The target is a DUF4828 domain-containing protein from Secundilactobacillus: MKNGQSFFRDFLPKQKHTKQSKKVSPIIFVGSWQLQLSDNARIHSLVIGPDLTVNIDHRTIPAQVESLTSDSLVLLDHYGYHITIQADNDVPVQLFDEADDVYYVISPVQDQ

The starting antibody Fv, with heavy (HC) and light (LC) chains each numbered sequentially: VH: QVQLVQSGAEVKKPGSSVKVSCKASGGSFSNHITHWVRQAPGQGLEWMGGILAVVDYTDYNQRFKGRVTITADESTSTAYMELSSLRSEDTAVYYCARLPSGYYGDPSSSYWGQGTLVTVSS VL: DIVMTQTPLSLSVTPGQPASISCRSSQSLLDLGGNTFLHWYLQKPGQSPQLLIYFASNRASGVPDRFSGSGSGTDFTLKISRVEAEDVGVYYCMQSLQFPYTFGQGTKLEIK

In silico complex, binder last:
């Protein structure tokens, strides 16, 4: 299995623990990504900042962090709906938008 | 309208530790990163690390890794920065701050504590 | 680490005259979402830093329009169209694209 997202690791905060029991590093989520509903659907930009804010197509999603685990980041929007970002093998792979009941595929941004 | 109020100045001996507090009021605390930035006399600003209390997420400048511990108490809306193994080079004003880097909330908001002078001398 | 370099390091200006401060980053501060993570602060004598400009060109609330920011990529400029006595202090650029956040060395502005 080859990891084609090595440049994301250089971009992300360190996630290895110094206080294992309480520290969950969001390093795998932080960065610039692409969102699509399907292979042929429009590509949207997704940026997750080091402060865990989420930007889609240059617009900050008005939401706050609710939970963070080694494989999920959950945000709560101001209407009470969740945005759930799931990771697999330390790479974000899916975003669920509860408000619209829609799953998006997350993929790495192609090399420039 | 957020205020960040820090603990008072301290004089410490080399080899000891200092713990500076930063209490937030006038707005939410847990959903914003509290950053720590220091400024040695006559010098510039240096980011030390930060904490997002709601999920206990911390990250540190590697320059300070191993000597800096940042914690928070959500019930008192207070962040803490502890610097261990103090040396004279650690004499500085230590600030807590909210910085405009986030996409969350109001990105134009920036709030700084009043600063805490830590003097390390024999 | 992203290195931020300011020039000049000090500036002495007659009131009413313009001032210009440059900041250069060791890598681009433009993210794939189209935002530029460059900010300007003023630290007045004896005070904590205060935000002047965020995202390269946006004035923070309450900042007079004689302050303007410009630039993209790696080269940025803060301009004061007419310097006033209250503008005395040290100006810093800061990047927030990635941890560790880093500041320029500072530019001291004095009135002569």
């Amino acid at each position: 299995m080859k990891n084609g997202q090595s440049f994301f690791r250089d971009f992300l905060p360190k996630q290895k623990h110094t206080k294992q029991s309480k520290k969950v590093s969001p390093i795998i989520f932080v960065g610039s990504w692409q969102l699509q509903l399907s292979d042929n659907a429009r590509i949207h930009s997704l940026v997750i900042g080091p402060d865990l804010t989420v930007n889609i197509d240059h617009r900050t999603i008005p939401a706050q962090v609710e939970s963070l685990t080694s494989d999920s980041l959950v945000l709560l929007d101001h209407y009470g709906y969740h945005i759930t970002i799931q990771a697999d093998n330390d790479v974000p792979v899916q975003l669920f938008d509860e408000a619209d009941d829609v799953y998006y595929v997350i993929s790495p941004v192609q090399d420039q | 309208q957020v205020q960040l109020v820090q603990s008072g100045a301290e004089v410490k001996k080399p080899g000891s530790s200092v713990k500076v507090s930063c209490k937030a009021s006038g707005g939410s605390f847990s959903n914003h990163i509290t950053h720590w930035v220091r400024q040695a006399p006559g010098q510039g600003l240096e980011w030390m690390g930060g904490i997002l209390a709601v999920v206990d997420y911390t990250d540190y400048n590697q320059r300070f890794k191993g000597r800096v511990t940042i914690t928070a108490d959500e019930s008192t809306s207070t962040a803490y920065m502890e610097l261990s193994s103090l040396r004279s080079e650690d004499t500085a004003v230590y600030y807590c701050a909210r910085l405009p880097s986030g996409y969350y909330g109001d990105p134009s908001s920036s709030y700084w504590g009043q600063g805490t002078l830590v003097t390390v001398s024999s | 680490d992203i290195v931020m370099t300011q020039t000049p390091l000090s500036l002495s200006v007659t009131p009413g005259q313009p001032a210009s401060i440059s900041c250069r980053s060791s890598q681009s501060l433009l993210d794939l979402g189209g935002n530029t993570f460059l900010h300007w602060y003023l630290q007045k004598p004896g005070q904590s830093p205060q935000l002047l400009i965020y995202f390269a060109s946006n004035r923070a609330s309450g900042v007079p329009d004689r302050f303007s920011g410009s630039g993209s990529g790696t080269d940025f400029t803060l301009k004061i169209s007419r310097v006033e006595a209250e503008d005395v202090g040290v100006y810093y650029c800061m990047q927030s694209l990635q941890f560790p956040y880093t500041f320029g060395q500072g530019t001291k502005l004095e009135i002569k």

Both the structures and the effects on binding are computational predictions, and neither has been measured in an experiment.

What does LC D31->L do in CDR-L1, where the aspartate just grazes the target's V47? The design is expected to be a weaker binder than the start, so the aspartate stays. Leucine might seem a natural partner for valine, but the modeled complex is too uncertain to explain the loss.

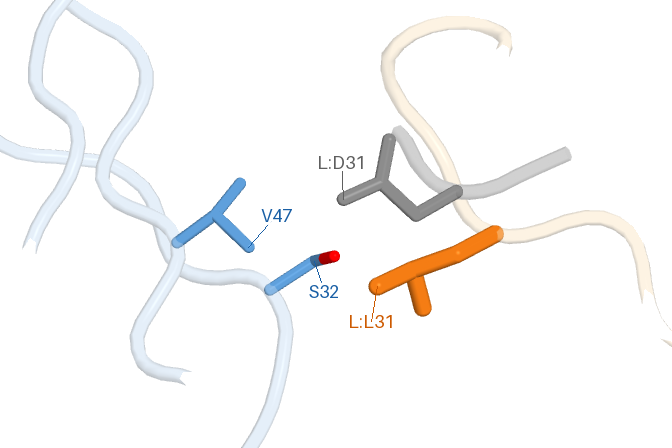
LC D31->L near target S32 and V47, with the old side chain gray, the new one orange and target residues blue. Dashes in these pictures mark polar contacts in a single prediction; only those that persist from model to model count as bonds in the text.

How about HC I33->Y + G102->N? Both original residues meet target D51, the CDR-H1 isoleucine by packing and the CDR-H3 glycine through a backbone hydrogen bond. A weaker binder than the start is expected. No reliable pose emerges, and although bigger side chains may crowd D51, neither swap can be blamed individually.

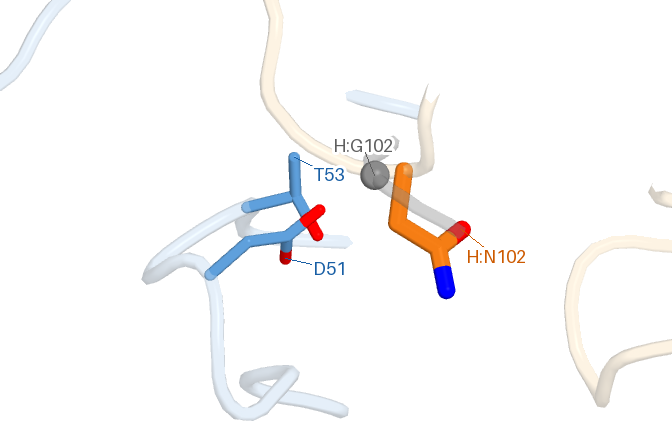
HC G102->N beside target D51 and T53.

What happens with HC V54->K + T58->Y in CDR-H2, where the valine rests against target V65 and the threonine brushes target K23? This pair is expected to make a stronger binder, and it becomes the best design so far. The pose shifts: HC Y58 packs against K23, HC Y57 gains contact with target L68, and HC K54 only skims target Q64, V65 and E66. A ring lying along lysine's hydrocarbon stretch could help, as could a positive charge near E66, but their contributions can't be separated.

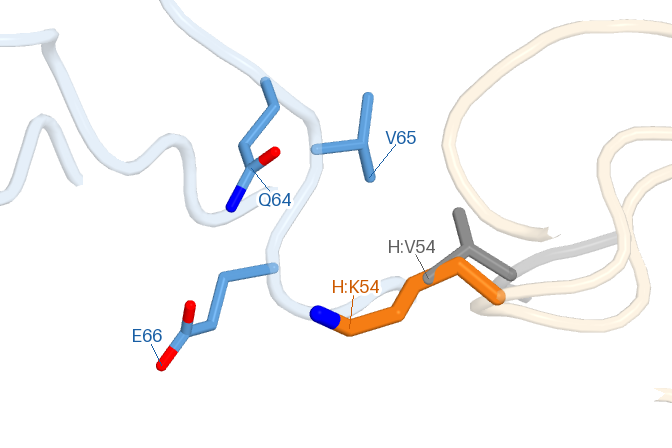
HC V54->K alongside target Q64, V65 and E66.

Does HC Y57->M suit the same loop? The tyrosine sits against target P26, L52 and L68 and hydrogen-bonds to the backbone of P50. A much weaker binder than the best design so far is predicted. Its placement is uncertain, but methionine, though hydrophobic, probably can't replace a broad ring tipped with a hydroxyl.

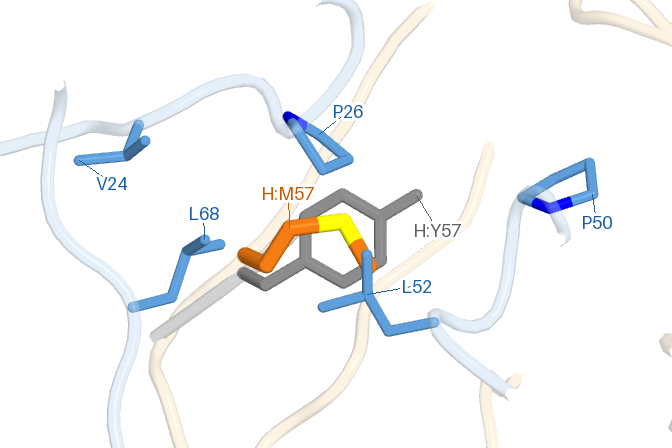
HC Y57->M among target P26, P50, L52 and L68.

What about HC S101->L + G102->L in CDR-H3? In the best design so far, the serine hydrogen-bonds to target D51, while the glycine lightly contacts D51, T53 and T60. The result is expected to be a far weaker binder, and its contacts can't be trusted. Leucine lacks serine's hydroxyl, and the added bulk at either position may not fit.

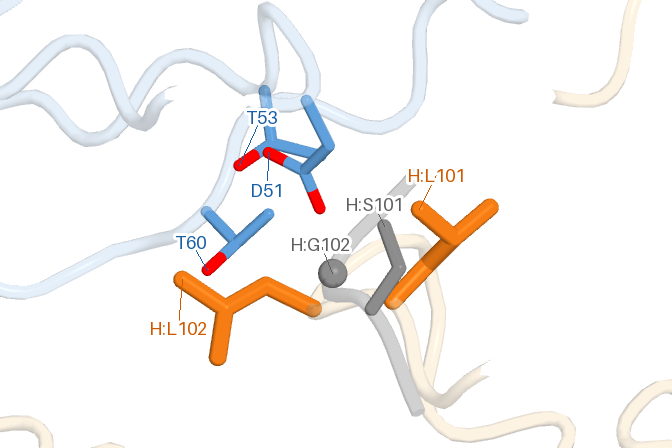
HC S101->L + G102->L near target D51, T53 and T60.

How does HC I33->P fare, replacing the isoleucine that leans on target D51? It is expected to be a much weaker binder than the best design so far. There is no dependable structure to inspect, though proline's shorter reach and constrained backbone could disturb this part of CDR-H1.

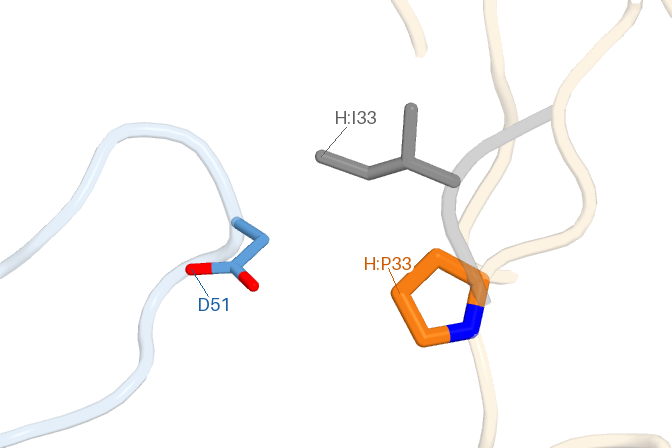
HC I33->P next to target D51.

What comes of HC Y103->L, at a CDR-H3 tyrosine that packs against target T53? The prediction is a much stronger binder, so the swap joins HC K54 and Y58 in the best design so far. Leucine keeps the T53 contact, while the pose shifts and LC G33 loses its backbone hydrogen bond to target H58. A smaller nonpolar side chain may let the loop settle more comfortably.

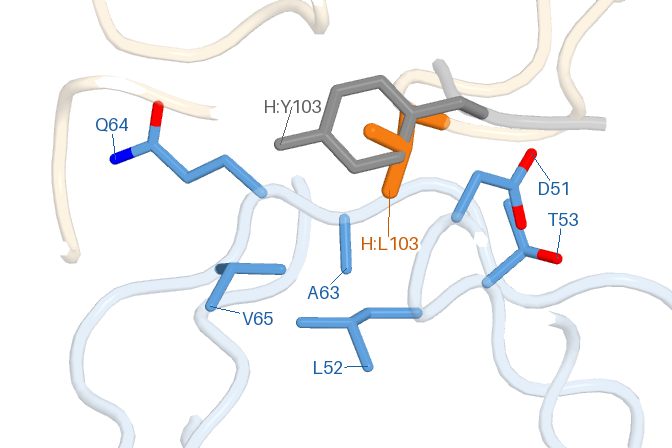
HC Y103->L with target D51, L52, T53 and A63 through V65.

And HC Y104->G, next door? This tyrosine now lies against target A63 and Q64, hydrogen-bonds to Q64, and forms a backbone-to-backbone hydrogen bond with A63. The design is expected to be a stronger binder, and the glycine is carried forward in the best design so far. Only the backbone bond to A63 remains. Losing contacts doesn't explain a gain, but glycine's flexibility might allow that bond with less strain.

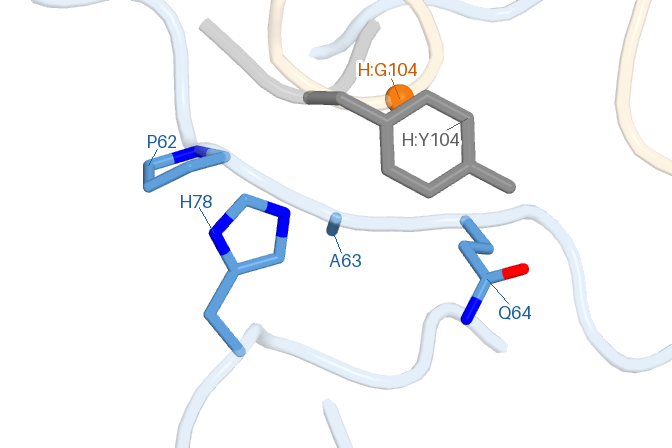
HC Y104->G near target P62, A63, Q64 and H78.

Where does HC Y57->V + Y58->D lead? At this point HC Y57 touches target P50, L52 and L68 and bonds to the P50 backbone, while HC Y58 lies against target K23. A far weaker binder is expected, so both tyrosines stay. Aspartate could in principle pair with K23, but no credible pose shows it, and losing the rings probably sacrifices substantial packing.

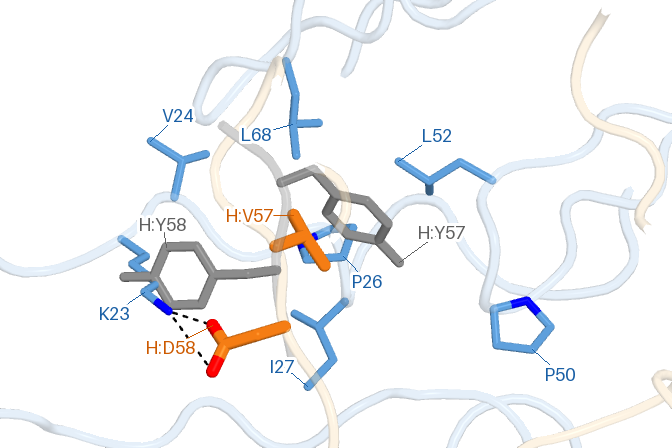
HC Y57->V + Y58->D among target K23, P26, P50, L52 and L68.

What is the effect of LC N35->Y + Q98->L? The CDR-L1 asparagine grazes target N55 and T60, and the CDR-L3 glutamine just reaches target P50. Against the best design so far, this is expected to be a much weaker binder. LC Y35 packs against target H58 and hydrogen-bonds to its backbone, while LC L98 stays at the fringe of P50. Elsewhere, HC G102 gains a backbone hydrogen bond to target T53, but HC L103 loses its packing there. The new contacts may come at the cost of CDR-H3's fit.

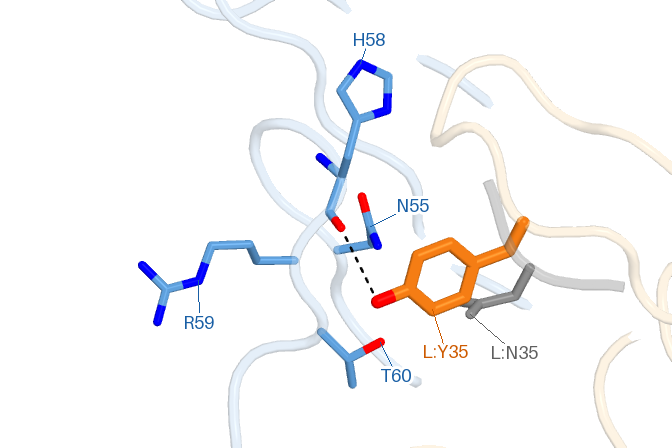
LC N35->Y beside target N55, H58, R59 and T60.

Can HC Y57->E serve where tyrosine meets target P50, L52 and L68? The design is predicted to be a far weaker binder than the best design so far. Its binding geometry is unresolved, but a charged carboxylate is likely a poor match for these nonpolar side chains, and it can't donate a hydrogen bond to the P50 backbone.

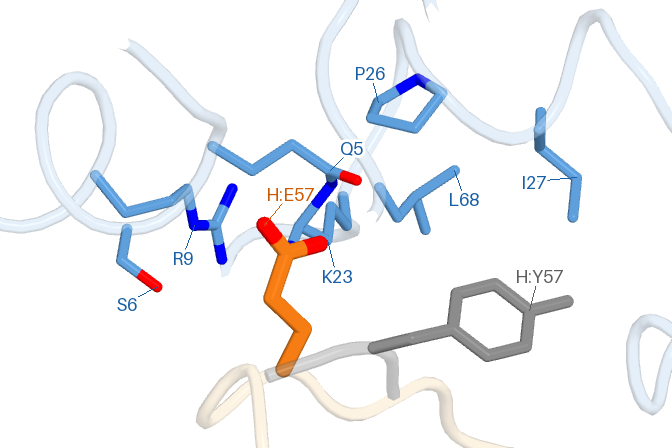
HC Y57->E laid onto the earlier design's pose, with target K23, P26, I27 and L68.

What does LC F99->Y change, given that this CDR-L3 phenylalanine rests on target P50? The expected result is a weaker binder, leaving the best design so far as it is. Tyrosine still rests on P50, HC K54 now packs against target E66, and LC G33 regains its backbone bond to target H58. Those contacts don't account for the decline, though partly burying the hydroxyl could be costly.

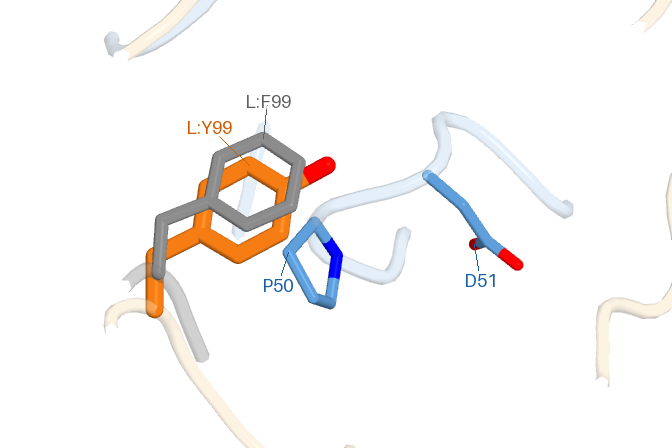
LC F99->Y next to target P50 and D51.

How does LC F99->I compare at that same contact with target P50? It is expected to be a much weaker binder than the best design so far. The model can't place it reliably, but a flat aromatic face plausibly suits proline's ring better than a branched side chain does.

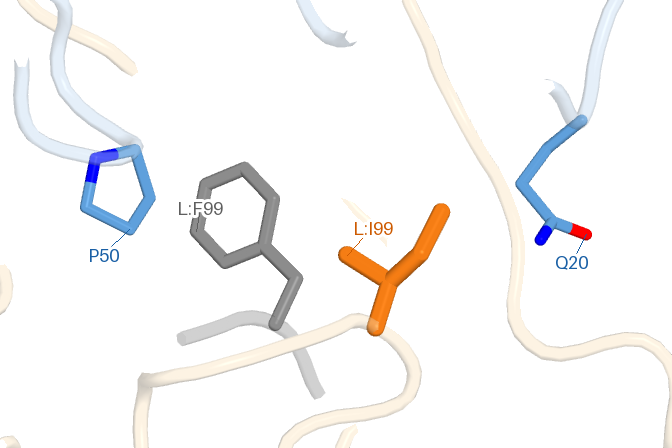
LC F99->I with target Q20 and P50.

What follows from HC L103->N, exchanging the leucine on target T53 for a polar residue of similar size? A much weaker binder is predicted, so leucine stays. Asparagine still contacts T53, but the pose moves, with the LC G33 backbone bonding to target H58 and LC Y101 packing against target P50. Taken with the tyrosine result, this suggests the position favors something both compact and nonpolar.

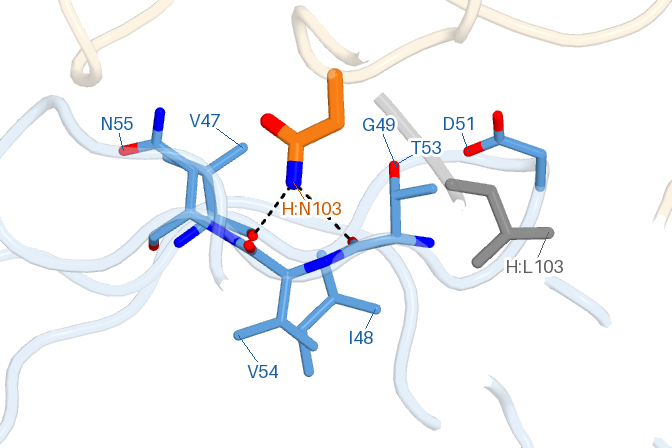
HC L103->N near target V47, D51, T53 and N55, with the old binder laid onto the new pose.

Does LC Y101->D matter, when this CDR-L3 tyrosine only brushes target P50 and D51? The design is expected to be a far weaker binder than the best design so far. Aspartate makes no consistent contact with the target, although LC G33 recovers its backbone bond to target H58. Repulsion from D51 is one possible cause, and lost support for neighboring binder loops is another.

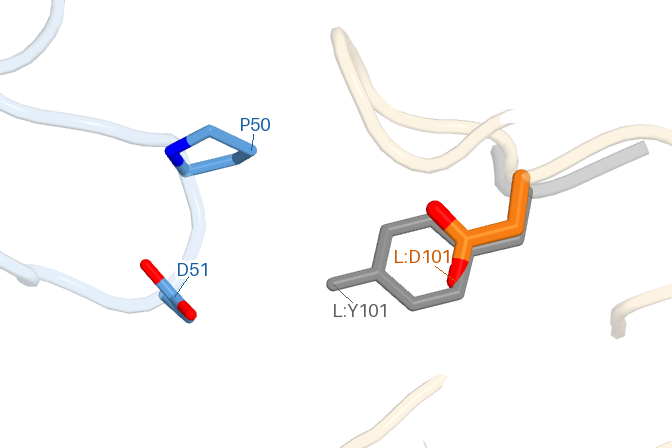
LC Y101->D near target P50 and D51.

The best design overall carries HC V54->K + T58->Y + Y103->L + Y104->G and is expected to be a much stronger binder than the start: VH: QVQLVQSGAEVKKPGSSVKVSCKASGGSFSNHITHWVRQAPGQGLEWMGGILAKVDYYDYNQRFKGRVTITADESTSTAYMELSSLRSEDTAVYYCARLPSGLGGDPSSSYWGQGTLVTVSS VL: DIVMTQTPLSLSVTPGQPASISCRSSQSLLDLGGNTFLHWYLQKPGQSPQLLIYFASNRASGVPDRFSGSGSGTDFTLKISRVEAEDVGVYYCMQSLQFPYTFGQGTKLEIK

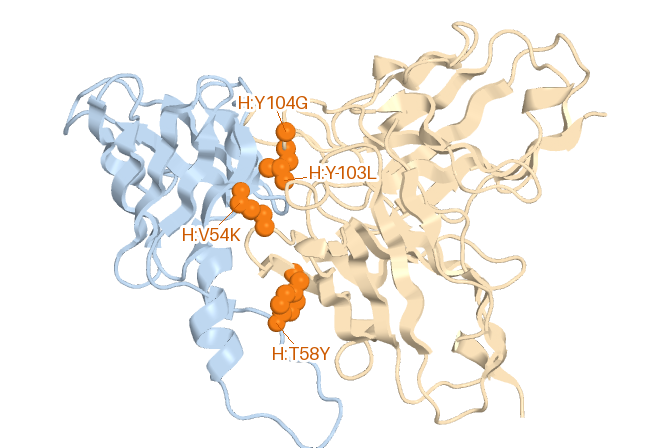
The whole final complex, with the target pale blue, the binder pale orange and side chains that differ from the start as orange spheres.

For this target, the predictions favor aromatic rings around its P50: tyrosine at HC 57, which bonds to the backbone and also reaches target L52 and L68, and phenylalanine at LC 99. In CDR-H3 they favor a compact, nonpolar leucine at HC 103 against target T53, and glycine at HC 104, whose backbone pairs with target A63. HC K54 and Y58 are supported as a pair, with the ring on target K23. The confidently modeled interface also includes HC N31 on target Q64, HC L52 and V55 around target V65, and LC L32 on target S32 and V109, though none of these is varied here.

Around target D51, the predictions favor keeping HC I33, the hydrogen-bonding HC S101 and the tiny HC G102, and avoiding extra bulk, proline or negative charge. They also disfavor removing the ring at HC 57, LC 99 or LC 101, and the larger hydrophobic swaps tried at lightly contacting LC positions.